Interviewer: The target is the sigma subunit of an AP complex: MQFMLLFSRQGKLRLQKWYVPLSDKEKKKITRELVQTMLAQKPKMCSFLEWCDLKIVYKRYASLYFCCAIEDQDNELITLEIIHRYVELLDKYFGSVSNSSIVF

The starting binder is a nanobody: QVQLVESGGGLVQAGGSLRLSCAASGSISSIPKMGWYRQAPGKQREVVATSYSDGGTDYADSVKGRFTISRDNDKNTVDLQMNNLKPEDTADYYCRALVLLPSARLAFYWGQGTQVTVSS

Predicted starting complex, target first:
Amino acid sequence: MQFMLLFSRQGKLRLQKWYVPLSDKEKKKITRELVQTMLAQKPKMCSFLEWCDLKIVYKRYASLYFCCAIEDQDNELITLEIIHRYVELLDKYFGSVSNSSIVF
Amino acid sequence: QVQLVESGGGLVQAGGSLRLSCAASGSISSIPKMGWYRQAPGKQREVVATSYSDGGTDYADSVKGRFTISRDNDKNTVDLQMNNLKPEDTADYYCRALVLLPSARLAFYWGQGTQVTVSS
């Protein structure tokens, strides 16, 4: 896993986690390009997207997108399970998140 | 256009040492991670060692204590010092890098490989 992003349908970044060392300027550039790419496609509840030789695994929750960037050899279904478990934890601490609105 | 070029492979006796080198060239903004993979005949490619641009390193259990990865961020090079080589280290060794391009795209690149043969 290279990074995880949570952003709104308007493209506002809510959370980010990076597993590779990058400067803040570099992270902002990557985030802008990925968010623009994801918002330009047709809405889906979850999907897999090839972007910059990475696989983007994502799930849509009401007005938010939760996405993970992984390598080709990584398992997309395991990544979806990680997203699901992360959302369950957010629901526990911050209210209803699964299949419902995330409040931040 | 990014290229990775490996060097330093060859034939060595068991217990010997080799140093592999990989240089990245082309249009590069940064290289967040860069490292070595290997593939023995009839086996799947496996990770050997990874160097991160912040100085972090990671090693496969089979090479810990024998192999040392080092990196020069100014030259965009990564070296693998292989000590106490064993016949099971015989493989094609590949350089791999995750590169940030000036366009803000992340991409993986592979080198052509360099062969290491460890005779008993």

Where do they meet?

Designer: Numbering each chain sequentially, not by an antibody scheme, the binder's CDR1 and CDR2 sit around target Pro21 and Leu22. CDR3 covers the target's helix from Glu26 to Ile30 and reaches its Cys52, Leu54 and Glu71. All structures and outcomes here are computed, not measured, and may be mistaken.

Interviewer: What does A104I/F108V do?

Designer: The calculation disfavors it. Binder Ile104 rests on target Lys29, as alanine does. Val108 gains a backbone hydrogen bond to target Asp53 but loses the ring's packing on Leu54 and Glu71, which may be the cost.

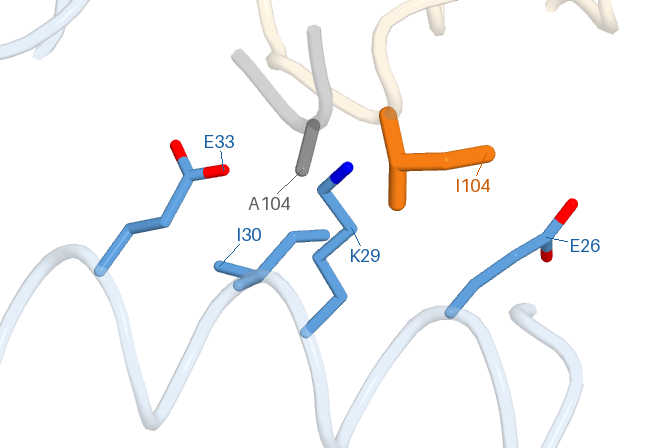
A104I beside target Glu26, Lys29 and Ile30, with the old side chain gray, the new orange and target residues blue. The close-ups each come from a single predicted structure, whose polar contacts are dashed; some don't hold up in repeat predictions, and the text doesn't count them.

Interviewer: And P32S/R96P/A107V?

Designer: It is strongly disfavored, with no reliable pose. Binder Pro32 normally lies against target Leu22, and Arg96 forms a salt bridge with target Glu71 that proline cannot make.

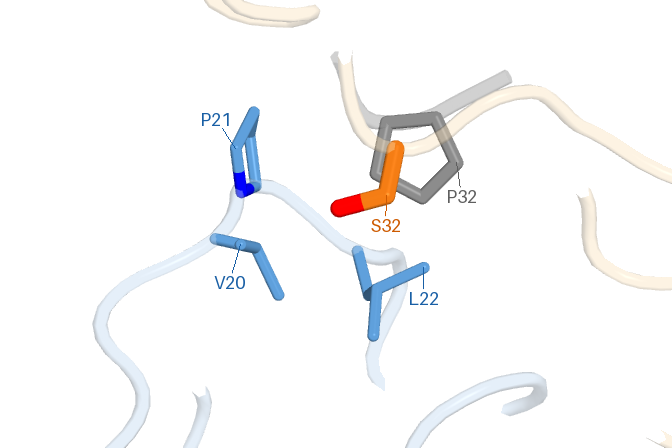
P32S on the earlier pose, near target Pro21 and Leu22.

Interviewer: What about L98I/A107L?

Designer: Also strongly disfavored, and its placement is uncertain. Binder Leu98 only grazes target Gln2 and Val20, and Ala107 target Cys52 and Asp53, so the contacts don't explain it.

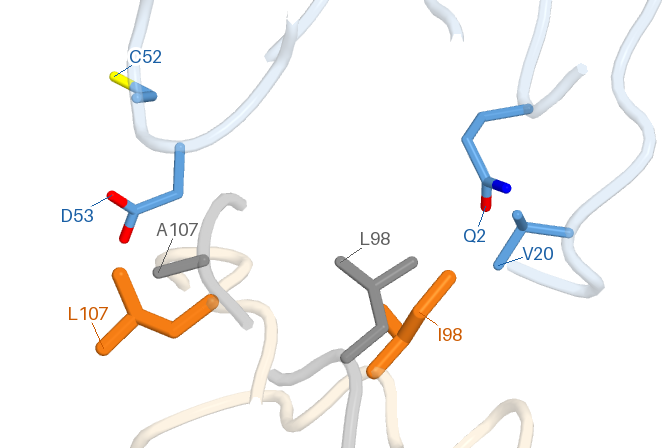
L98I/A107L with target Gln2, Val20, Cys52 and Asp53.

Interviewer: How does A107R/F108A fare?

Designer: It is disfavored. Binder Arg107 pairs with target Asp53, but Ala108 loses the packing on target Leu54 and Glu71, apparently a poor trade.

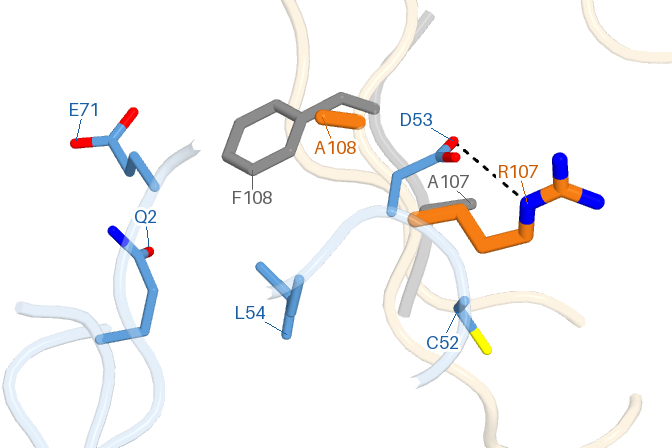
A107R/F108A with target Asp53, Leu54 and Glu71.

Interviewer: And L100D/L106F?

Designer: The calculation strongly disfavors it and finds no dependable pose. Both binder leucines pack against target Ile30. Leu100 also touches target Glu26, which would probably repel aspartate.

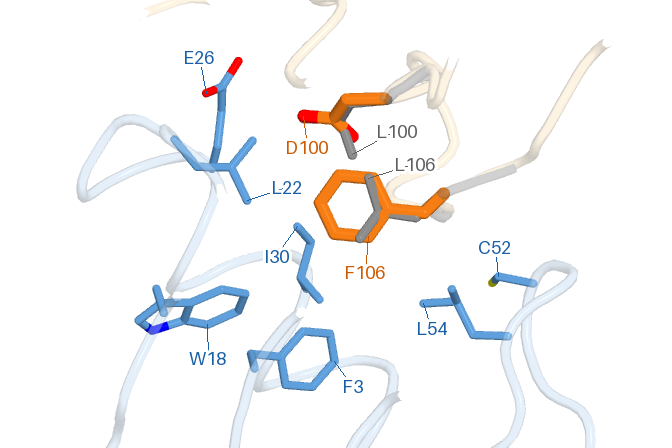
L100D/L106F on the earlier pose, near target Glu26, Ile30 and Leu54.

Interviewer: What happens with S30R/R96H/A104I?

Designer: This design is favored and replaces the start as the running best. Binder Arg30 turns serine's hydrogen bond with target Glu26 into a salt bridge and reaches the backbone of target Pro21. His96 holds target Glu71 by a hydrogen bond instead of a salt bridge, and Ile104 spans target Glu26 and Lys29. No single mutation can be credited.

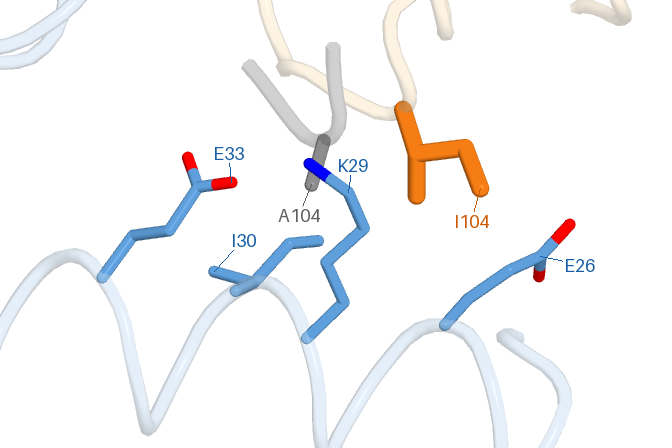
A104I with target Glu26, Lys29 and Glu33.

Interviewer: From there, S53K/L100F/R105K?

Designer: Strongly disfavored, without a trustworthy pose. Binder Ser53 only brushes target Pro21, but Leu100 lies on target Glu26, where a ring may not fit, and Arg105 pairs with target Glu33, which lysine may reach less well.

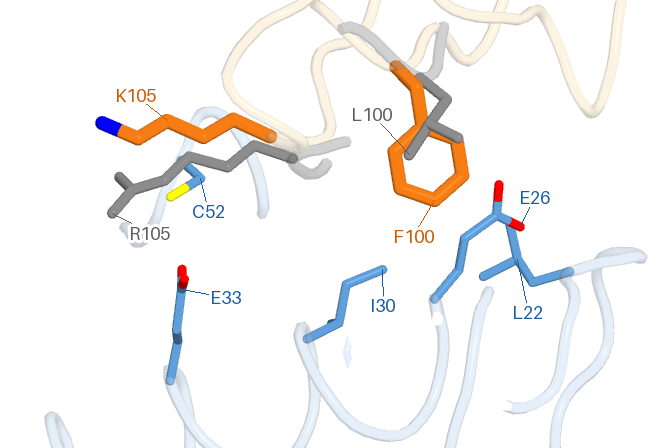
L100F/R105K on the earlier pose, near target Glu26, Glu33 and Cys52.

Interviewer: And Y52T/R105L?

Designer: It is heavily disfavored and cannot be placed reliably. The binder gives up Tyr52's ring on target Pro21 and Arg105's charge beside target Glu33. Either could matter.

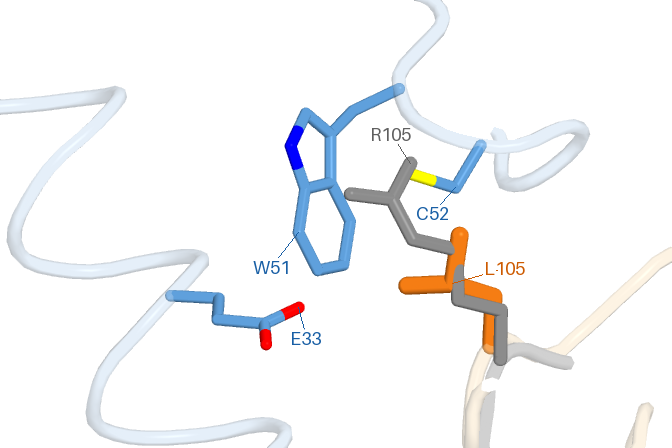
R105L with target Glu33, Trp51 and Cys52.

Interviewer: What about L100A/I104L?

Designer: The calculation strongly disfavors it, leaving the pose unresolved. Both original side chains lie against target Glu26, so shortening one and reshaping the other may spoil the fit along the helix.

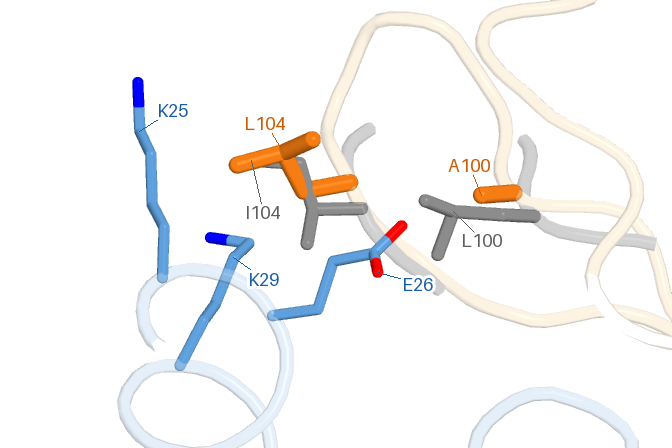
L100A/I104L with target Lys25, Glu26 and Lys29.

Interviewer: How does S53T/R105T/L106P do?

Designer: It is disfavored. Binder Thr53 stays marginal, and Thr105 keeps target Cys52 but loses the Glu33 salt bridge. Pro106 touches target Cys52 and Leu54, giving up leucine's reach to Leu22 and Ile30.

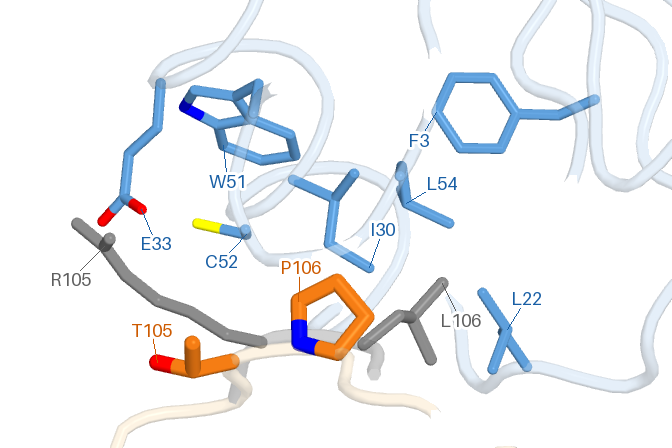
R105T/L106P with target Ile30, Glu33, Cys52 and Leu54.

Interviewer: And V99A alone?

Designer: The calculation favors it, so it joins the running best. Neither side chain contacts the target steadily, suggesting an indirect effect on loop shape. Binder Pro32 gains packing on target Pro21 and Phe108 a backbone hydrogen bond to target Asp53, while Leu106 leaves target Leu54.

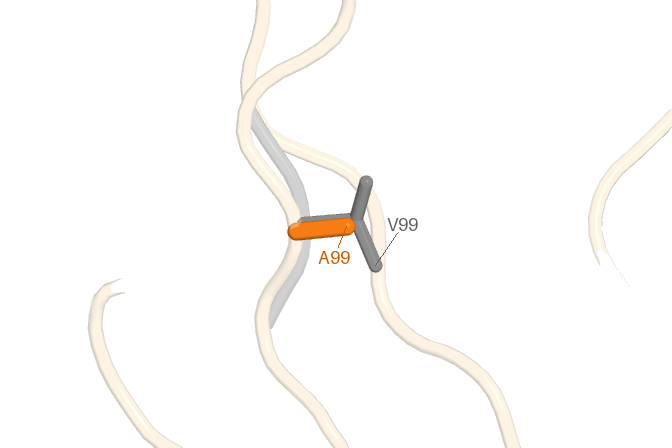
V99A, with no target residue close enough to draw.

Interviewer: What does I104S/A107R/F108Y do?

Designer: It is strongly disfavored. Binder Ser104 hydrogen-bonds to target Lys29, Arg107 pairs with target Asp53, and Tyr108 hydrogen-bonds to target Gln2. Those gains seem outweighed as position 104 leaves target Glu26, Pro32 leaves target Pro21, and His96 loses its bond to target Glu71.

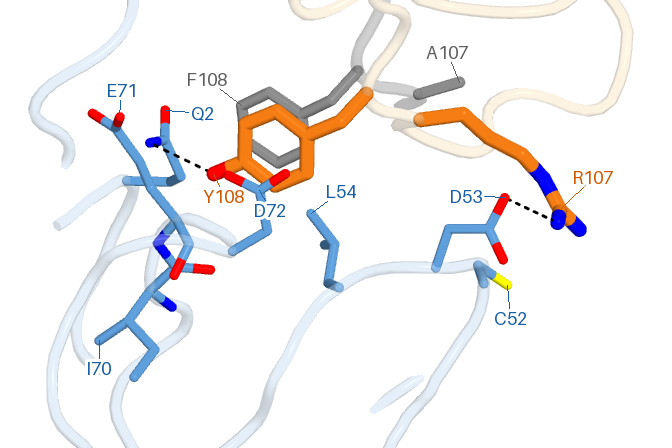
A107R/F108Y with target Gln2, Asp53, Leu54 and Glu71.

Interviewer: And L98E/A107P?

Designer: Heavily disfavored, with no convincing pose. Binder Leu98 now packs against target Val20, likely a poor neighbor for a charge. Proline may also distort the loop where Ala107 meets target Asp53.

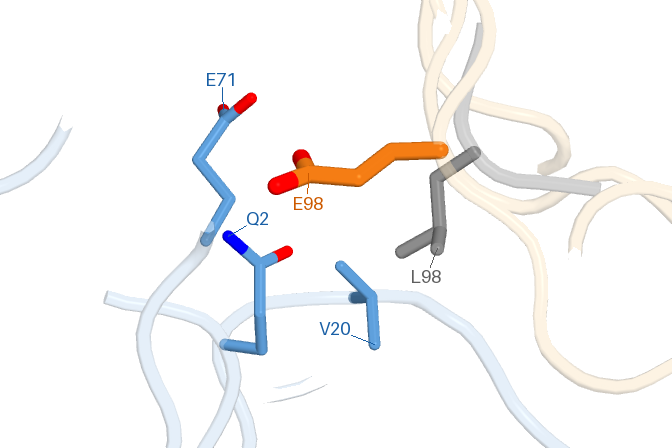
L98E on the earlier pose, near target Gln2, Val20 and Glu71.

Interviewer: What about R30E?

Designer: This single mutation is strongly disfavored, and no reliable pose emerges. Glutamate cannot replace arginine's hydrogen bond to the backbone of target Pro21, and probably turns attraction to target Glu26 into repulsion.

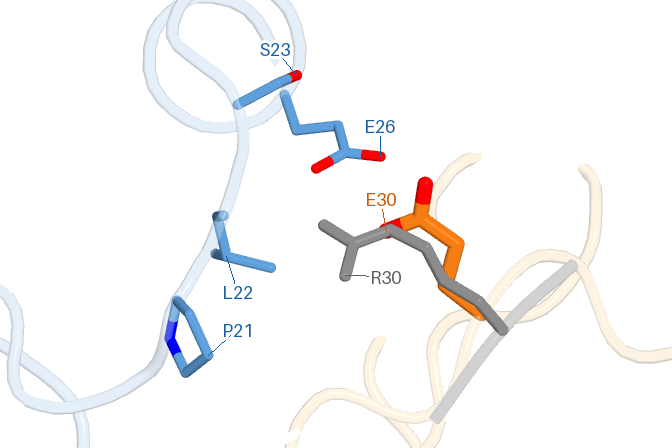
R30E on the earlier pose, near target Pro21 and Glu26.

Interviewer: How does F108K fare?

Designer: The calculation disfavors it. Binder Lys108 forms a salt bridge with target Asp72 but loses the ring's packing on Gln2, Leu54 and Glu71. Binder His96 also loses its hydrogen bond to that glutamate.

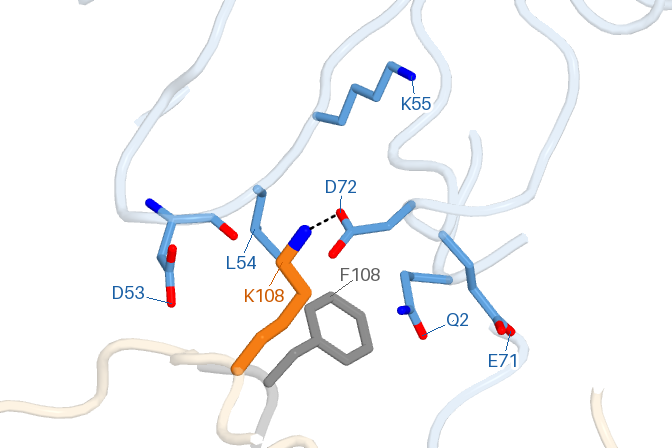
F108K with target Asp53, Leu54, Glu71 and Asp72.

Interviewer: And in combination, as S103T/I104Y/F108K?

Designer: Still disfavored. Binder Tyr104 adds a hydrogen bond to target Lys25, but Thr103 loses serine's backbone bond to target Lys29, and Lys108 makes the same trade as before.

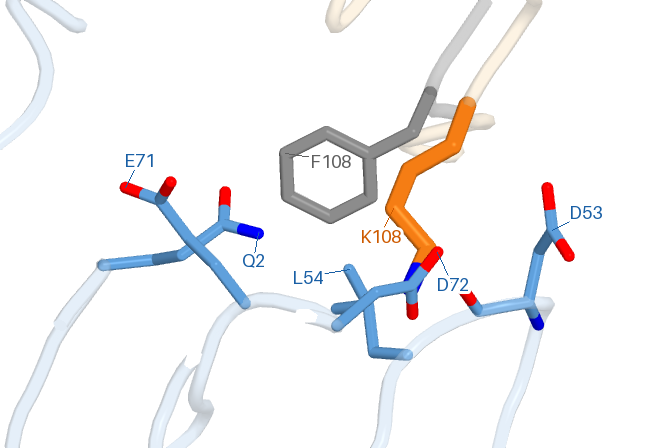
F108K with target Gln2, Asp53, Glu71 and Asp72.

Interviewer: What happens with Y52L/F108V?

Designer: It is favored and becomes the running best. Binder Leu52 keeps tyrosine's contact with target Pro21. Val108 leaves target Gln2 and Leu54 but packs on Asp53 and Glu71, retaining the backbone bond. Binder Lys33 pairs with target Glu71 and Tyr37 meets target Gln73, perhaps because valine lets the surfaces settle closer. F108V also appears in a disfavored design, so context may matter.

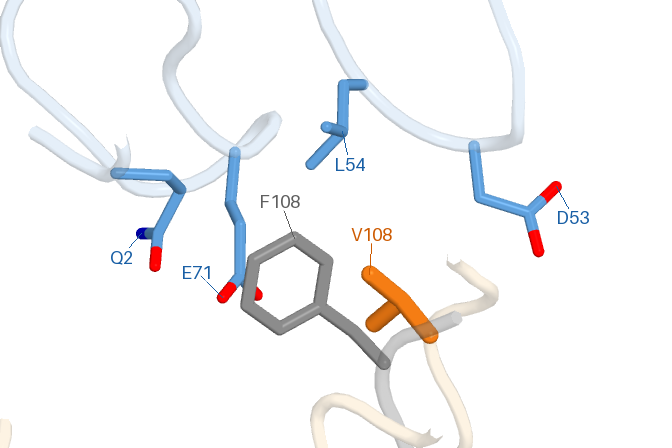
F108V with target Gln2, Asp53, Leu54 and Glu71.

Interviewer: And L100I/R105K/L106K?

Designer: The calculation strongly disfavors it. Binder Ile100 shifts from target Glu26 to Ile30 and Trp51, while Lys106 abandons target Ile30 to pair with Asp53. Position 105 is marginal before and after. Binder Arg30, Lys33 and Ser103 lose polar contacts, suggesting the interface slips.

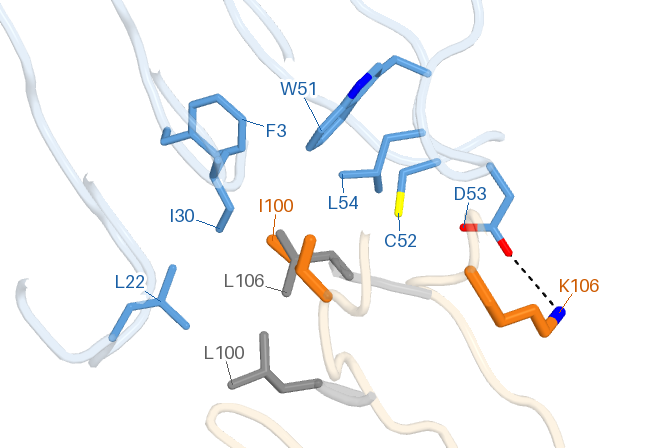
L100I/L106K with target Ile30, Trp51 and Asp53.

Interviewer: Which design is best overall?

Designer: The one carrying S30R/Y52L/R96H/V99A/A104I/F108V, strongly favored over the start and with a confidently predicted interface: QVQLVESGGGLVQAGGSLRLSCAASGSISRIPKMGWYRQAPGKQREVVATSLSDGGTDYADSVKGRFTISRDNDKNTVDLQMNNLKPEDTADYYCHALALLPSIRLAVYWGQGTQVTVSS

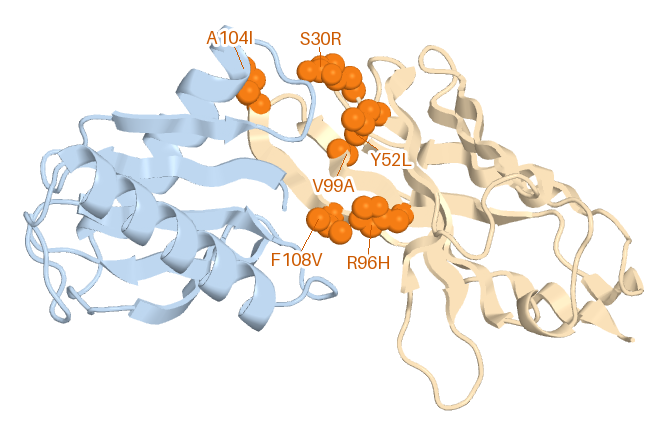
The final complex, target pale blue and binder pale orange, with side chains that differ from the start as orange spheres.

Interviewer: So what does this target want?

Designer: The predictions favor positive or hydrogen-bonding partners for its glutamates: binder Arg30 for target Glu26, and binder Lys33 and His96 for target Glu71. They also favor nonpolar packing, with binder Pro32 and Leu52 on target Pro21, and binder Leu100, Ile104 and Leu106 along the helix. Binder position 99 does better small, and 108 suits a hydrophobic residue that packs on target Glu71 while its backbone bonds to Asp53. Framework Tyr37 and Trp110 cover target Gln73.

They disfavor glutamate at binder position 30 and lysine at 108. Designs with charges at 98, 100 or 106, new prolines in CDR3, or replacements for Ala107 also fare worse, though those mutations never come alone. Here, a new salt bridge does not seem worth giving up packing for.